The target is the bacterial large ribosomal subunit protein bL17.

Target sequence: MRHKVKRKKLNMQRDHRKALLRNLATSIILFENVKTTSAKAKQVRPIVERLITKAKTKDTVTAIRQIERVVFDDKAGKKLIEVLKDRYKDRPGGYTRIIKLGHRAGDAAEMVQIQLV

Starting minibinder sequence: GPETESERLQREFIDKLYEQYKELFEDDPELYEELEEAYRRAKEDADLTEFIDALFDLMERLR

Nothing here rests on binding measurements; every structure and every effect is a prediction.

The first step, L55I in helix 3 of the binder, leaves the modelled interaction about as strong as before. Leucine and isoleucine both rest against target L20, which suggests that this hydrophobic contact tolerates a change in side-chain branching. The starting design remains the best so far.

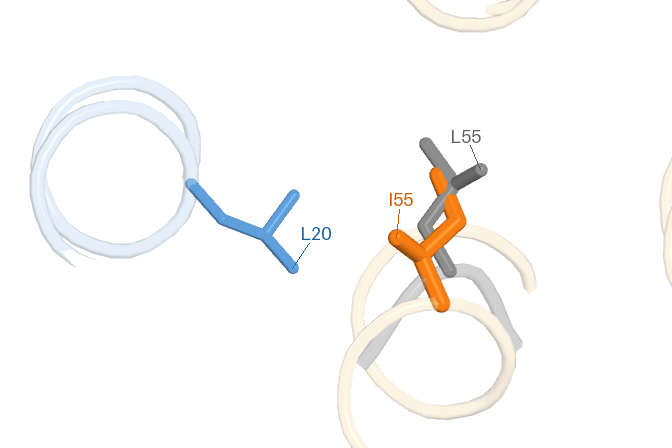
L55I beside target L20, with the old side chain in gray, the new one in orange and the target in blue. Dashes in these pictures mark polar contacts in a single prediction; the description keeps to bonds found in a majority of the models.

With F56V, also in helix 3, the modelled interaction gets weaker. Binder F56 lies against target R17, L20, L21 and K40, where two leucines and the carbon stems of two basic residues can accommodate a broad ring. Valine is probably too short to span them, although the variant cannot be placed reliably on the target. F56 stays.

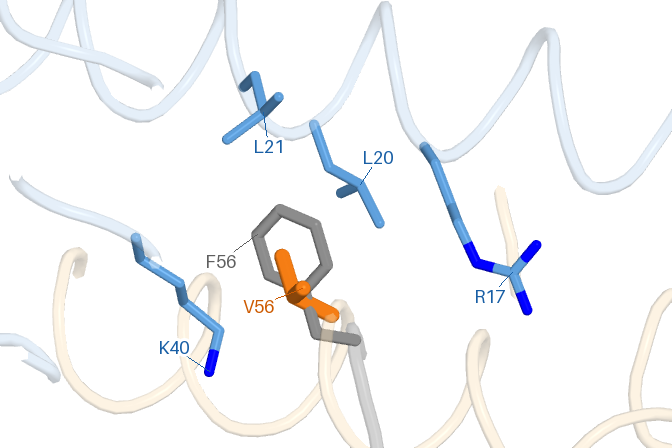
F56V with target R17, L20, L21 and K40.

L55F weakens the modelled interaction and is not kept. The original leucine touches target L20, while the variant has no dependable bound structure. Since isoleucine is tolerated here, the likely difficulty is the bulk or flat shape of the aromatic ring.

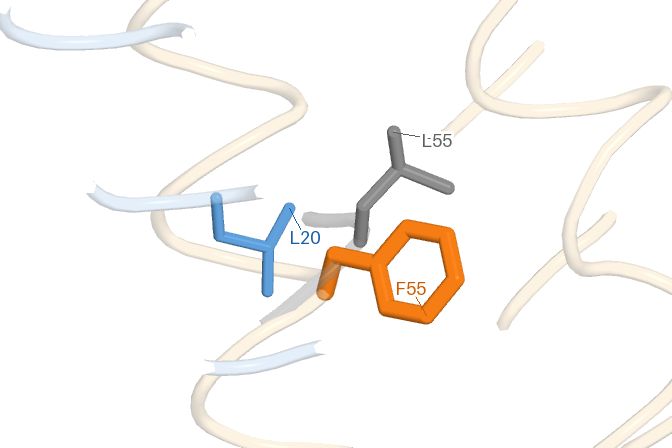
L55F next to target L20.

The next step combines L48M and T49V in helix 3 with R63Y at the binder's C-terminus, and the modelled interaction is essentially unchanged. M48 keeps the contact with target S27 and adds F31, and V49 keeps target V34 and adds target L24. Y63 lies against target K9, M12 and Q13, where arginine only grazes K9 and Q13. Meanwhile, binder F13 loses target L30. The wider contact brings no net gain, and none of these mutations is carried forward.

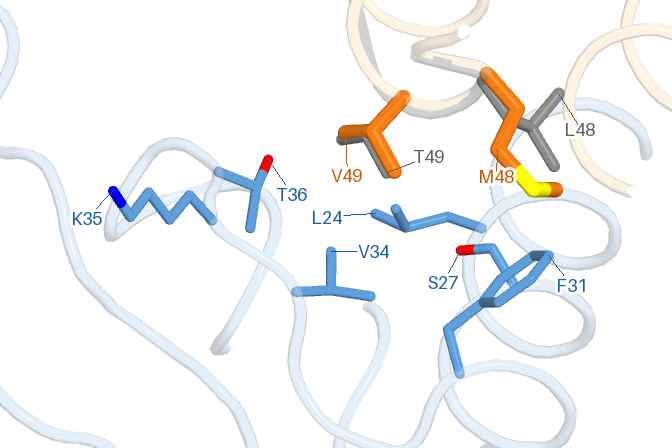
T49V and L48M with target L24, S27, F31, V34, K35 and T36.

F56L, E60S and L62I together make the modelled interaction much weaker. No trustworthy pose emerges, and the set is dropped. Binder E60 in helix 3 only brushes target R17, and L62 in the tail only brushes target K9 and Q13. Loss of the well-packed F56 ring is therefore the likeliest cause, in line with F56V, though this step does not isolate it.

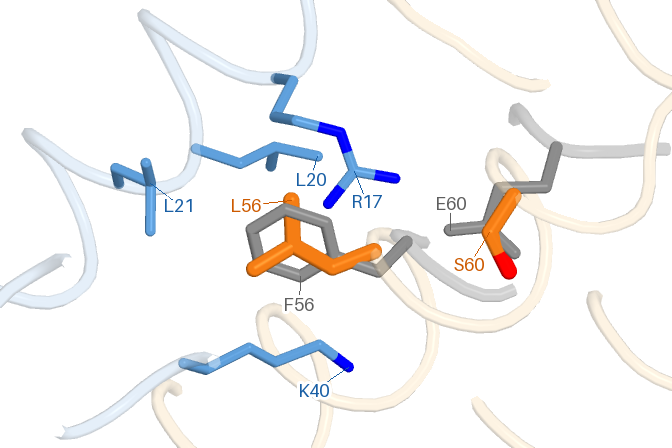
F56L and E60S with target R17, L20, L21 and K40.

Under L24A, I52S and F56Q, the modelled interaction weakens sharply, and the mutations are discarded. In the best design so far, binder L24 in helix 1 meets target M12 and H16, while I52 in helix 3 meets target N23 and L24. Shrinking the first and making both I52 and F56 polar plausibly strips too much hydrophobic surface from the two helices. The variant's placement is too uncertain to show new contacts.

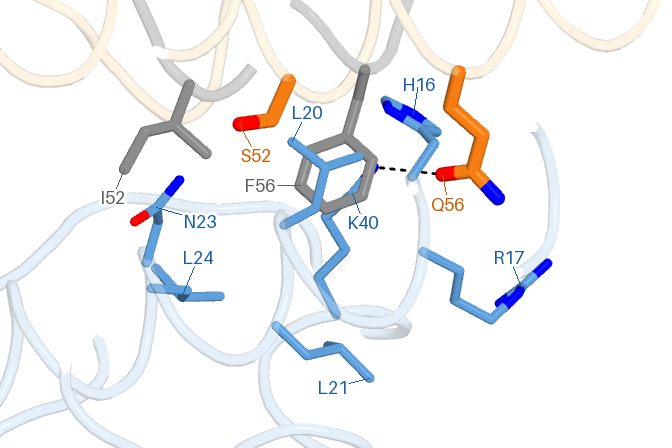
F56Q and I52S with target H16, R17, L20, L21, N23, L24 and K40.

Q10F, a single mutation in helix 1, gives a much weaker modelled interaction. Binder Q10 sits against target F31, so a second aromatic ring might look like a natural partner, yet the variant finds no convincing position on the target. The original contact does not explain so large a loss. Q10 is retained.

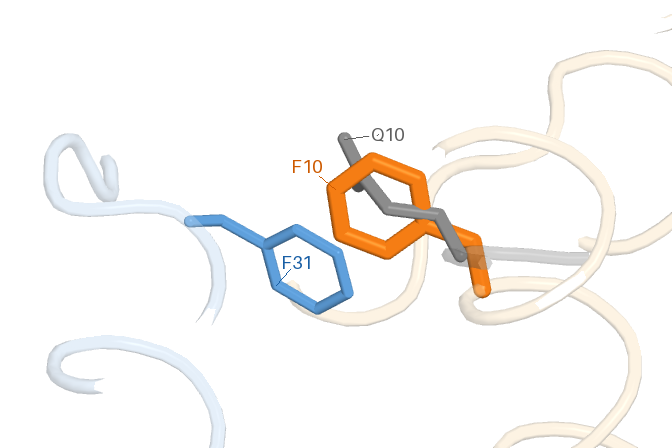
Q10F beside target F31.

When K16L and L24Q are paired in helix 1, the modelled interaction gets far weaker. Binder K16 forms a salt bridge with target D73, which leucine cannot make, and glutamine puts a polar group where binder L24 touches target M12 and H16. Either change could be responsible, and there is no reliable structure of the variant to consult. Neither is kept.

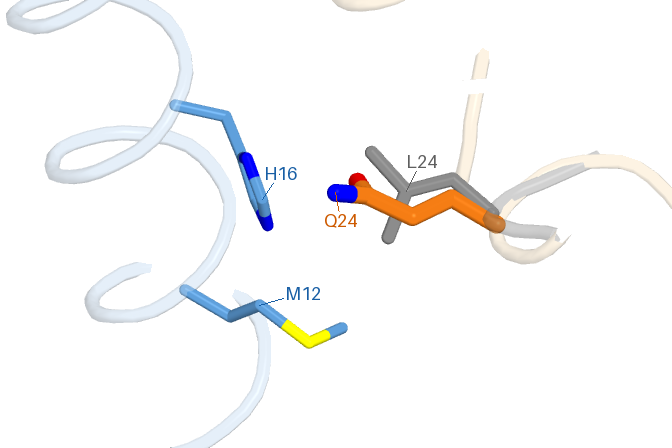
L24Q, laid onto the earlier design's pose, with target M12 and H16.

Y21I, I52T and D57G bring a large drop in the strength of the modelled interaction and are set aside. Binder Y21 in helix 1 covers target H16 and L20 and hydrogen-bonds to the H16 backbone. Binder I52 contacts target N23 and L24, while D57 hardly reaches target K40. The variant's pose is unresolved, but the lost ring, the smaller and more polar residue at 52, and a helix-loosening glycine could all contribute.

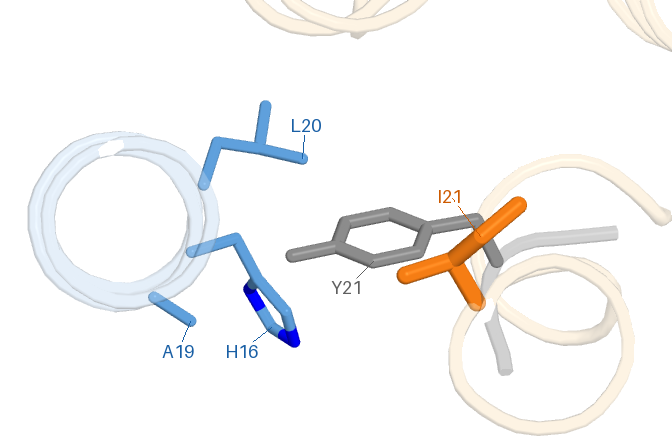
Y21I with target H16, A19 and L20.

F13Y and Y21F swap the two aromatic types in helix 1, and the modelled interaction gets stronger. Binder F13 contacts target N23, T26 and L30, whereas Y13 lies against L30, F31 and D73 and hydrogen-bonds to D73, whose carboxylate suits a hydroxyl. Binder F21 gives up the bond to the target H16 backbone but still covers H16 and L20, so that bond appears dispensable. The new bond may explain the gain, but the mutations are not tested separately. Both enter the best design so far.

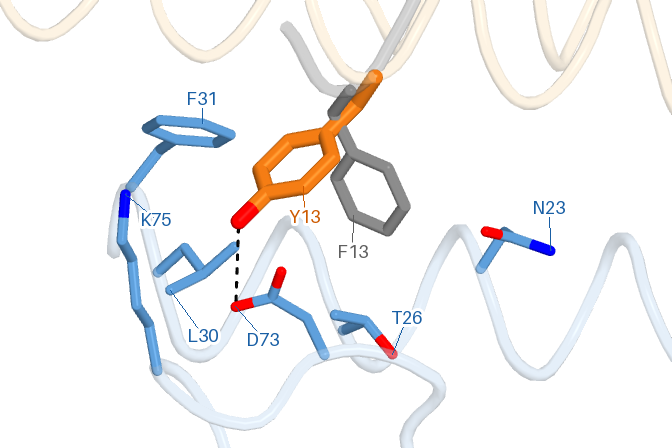
F13Y with target N23, T26, L30, F31, D73 and K75.

Adding S6G, L17T and L55I to that design strengthens the modelled interaction. In helix 1, T17 hydrogen-bonds to target N23, a polar amide that leucine merely leans on. G6, like the serine before it, scarcely meets target F31, and I55 keeps target L20.

Elsewhere, binder E12 gains a salt bridge with target K75, Q20 a hydrogen bond to target N23, and F21 a contact with target A19. Binder D57 is no longer near the like charge of target D107, while Y13 loses target F31 and M59 loses target Q13. Better polar pairing around N23 is a plausible reason for the gain, especially as L55I alone makes no clear difference in the starting design, but no single mutation can be credited. All three are carried forward.

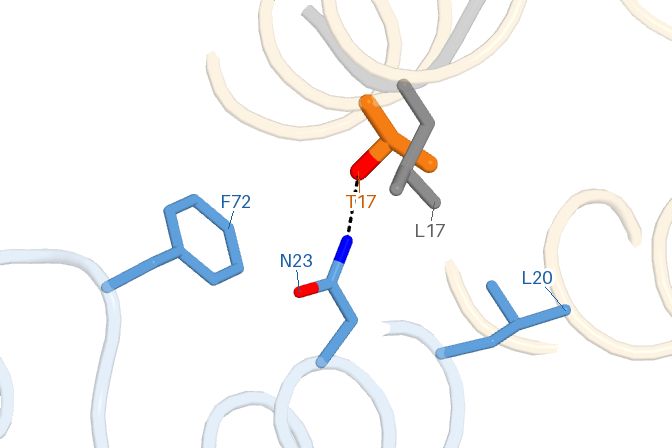
L17T with target L20, N23 and F72.

After D53A, M59Q and L62K, the modelled interaction is far weaker, so the best design so far stands. In helix 3, D53 touches and hydrogen-bonds to target T36, and M59 lies along target H16 and R17; L62 in the tail just reaches target Q13. The variant cannot be positioned with confidence. Alanine may leave a gap at T36, glutamine may pack less well than methionine, and lysine adds positive charge near a basic part of the target.

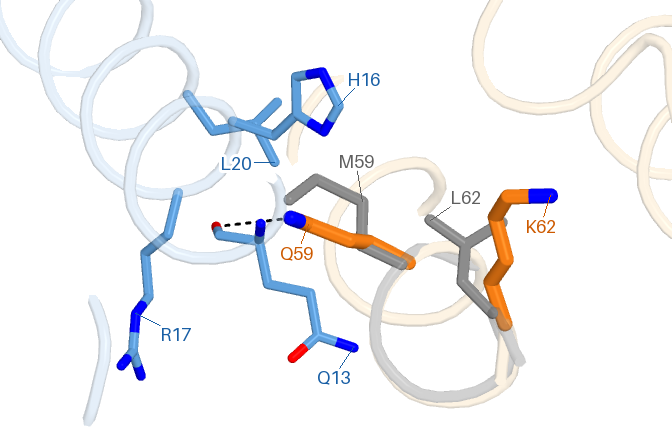
M59Q and L62K with target Q13, H16, R17 and L20.

The combination of T17M, F56Y and L62F greatly weakens the modelled interaction and is not adopted. M17 touches target N23 without threonine's hydrogen bond, Y56 holds target L20 and K40 but loses R17 and L21, and F62 settles against target Q13. Binder Y13 trades its bond to target D73 for one to N23, I52 loses target L20 and N23, and Q20 gains a backbone hydrogen bond with target H16. One reading is that the extra hydroxyl fits poorly at 56 and shifts the interface, though the other mutations may share the blame.

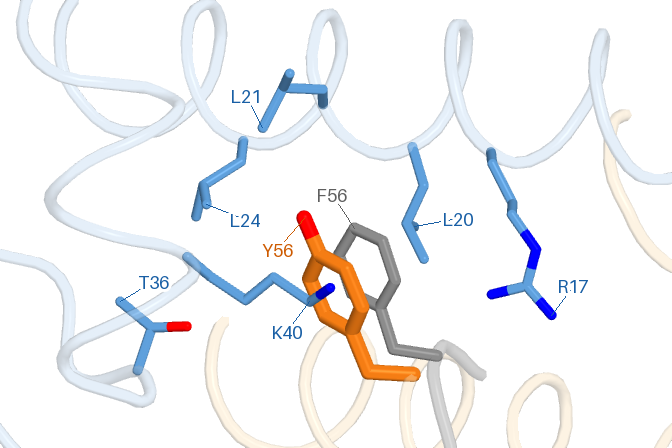
F56Y with target R17, L20, L21, L24, T36 and K40.

L9I in helix 1 makes no appreciable difference to the modelled interaction. Leucine contacts target F31 and K75, isoleucine keeps only F31, and binder E12 comes close to the like charge of target D73. These shifts seem to cost little, but with nothing gained, L9 stays.

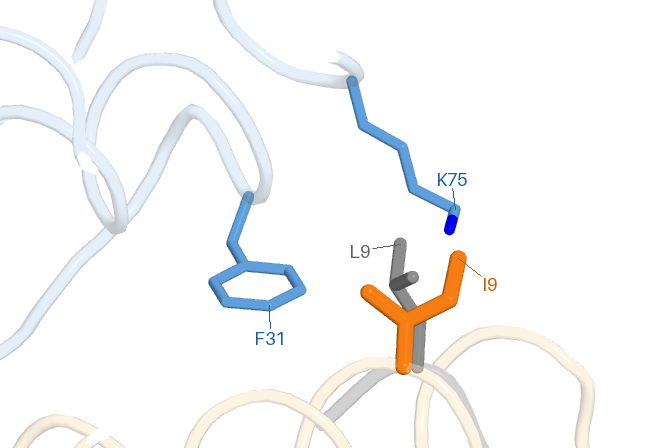
L9I with target F31 and K75.

With F21L, the modelled interaction becomes much weaker. Binder F21 spreads across target H16, A19 and L20, and the leucine variant yields no credible complex. Tyrosine and phenylalanine both serve here, whereas leucine alone and isoleucine in combination fare badly, so the site seems to need an aromatic ring rather than hydrophobicity alone. F21 is kept.

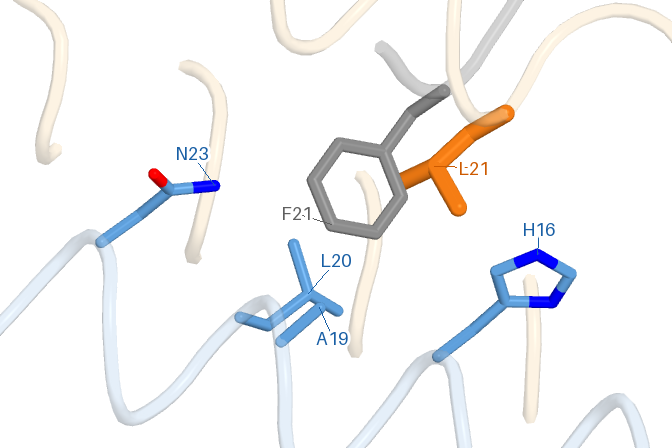
F21L with target H16, A19, L20 and N23.

D53L in helix 3 makes the modelled interaction much stronger and is adopted. Leucine keeps the contact with target T36 but cannot form aspartate's hydrogen bond. Binder T17 also loses its bond to target N23, and E12 moves near the like charge of target D73, so the contacts alone do not explain the gain. Possibly, burying a carboxylate against T36 costs more in lost hydration than its hydrogen bond repays. Leucine avoids that cost and also favors a helix more than aspartate does.

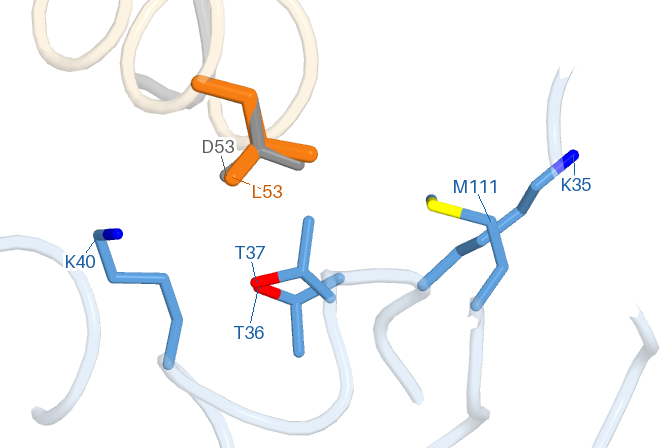
D53L with target K35, T36, T37, K40 and M111.

The best design overall carries S6G, F13Y, L17T, Y21F, D53L and L55I. Its modelled interaction is much stronger than that of the starting design, and its interface is predicted with confidence.

Final sequence: GPETEGERLQREYIDKTYEQFKELFEDDPELYEELEEAYRRAKEDADLTEFILAIFDLMERLR

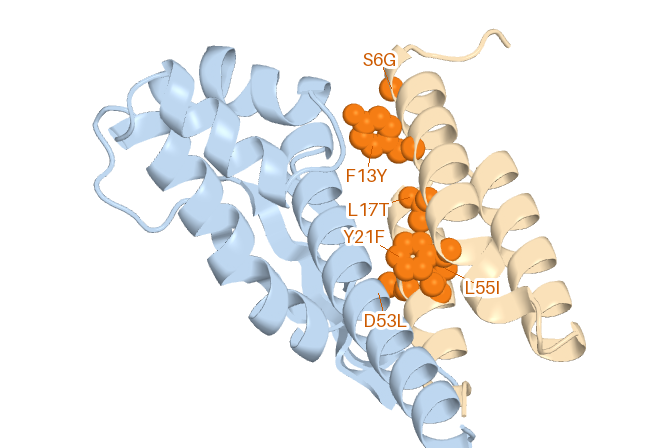
The whole final complex, with the target in pale blue, the binder in pale orange and the side chains that differ from the start as orange spheres.

Against this target, the predictions favor a hydrophobic core formed by binder helices 1 and 3 around target L20. They prefer an aromatic ring at binder position 21, over target H16, A19 and L20, and phenylalanine at 56, against target R17, L20, L21 and K40. Leucine or isoleucine serves at 55, and leucine is strongly preferred to aspartate at 53, beside target T36. Binder L24, I52 and M59 extend this surface, though they are only tested in combinations.

Along helix 1, the favored design pairs polar groups: binder Y13 and K16 with target D73, E12 with target K75, and Q20 with target N23. Binder T17 ends up against target F72, while glutamine at 10 and leucine or isoleucine at 9 suit target F31.

The predictions argue against phenylalanine at binder positions 10 or 55, leucine at 21 and valine at 56. With less certainty, because the evidence comes from combined mutations, they also disfavor leucine, glutamine or tyrosine at 56, removing the K16 charge, and placing small or polar side chains at binder positions 24, 52 and 59.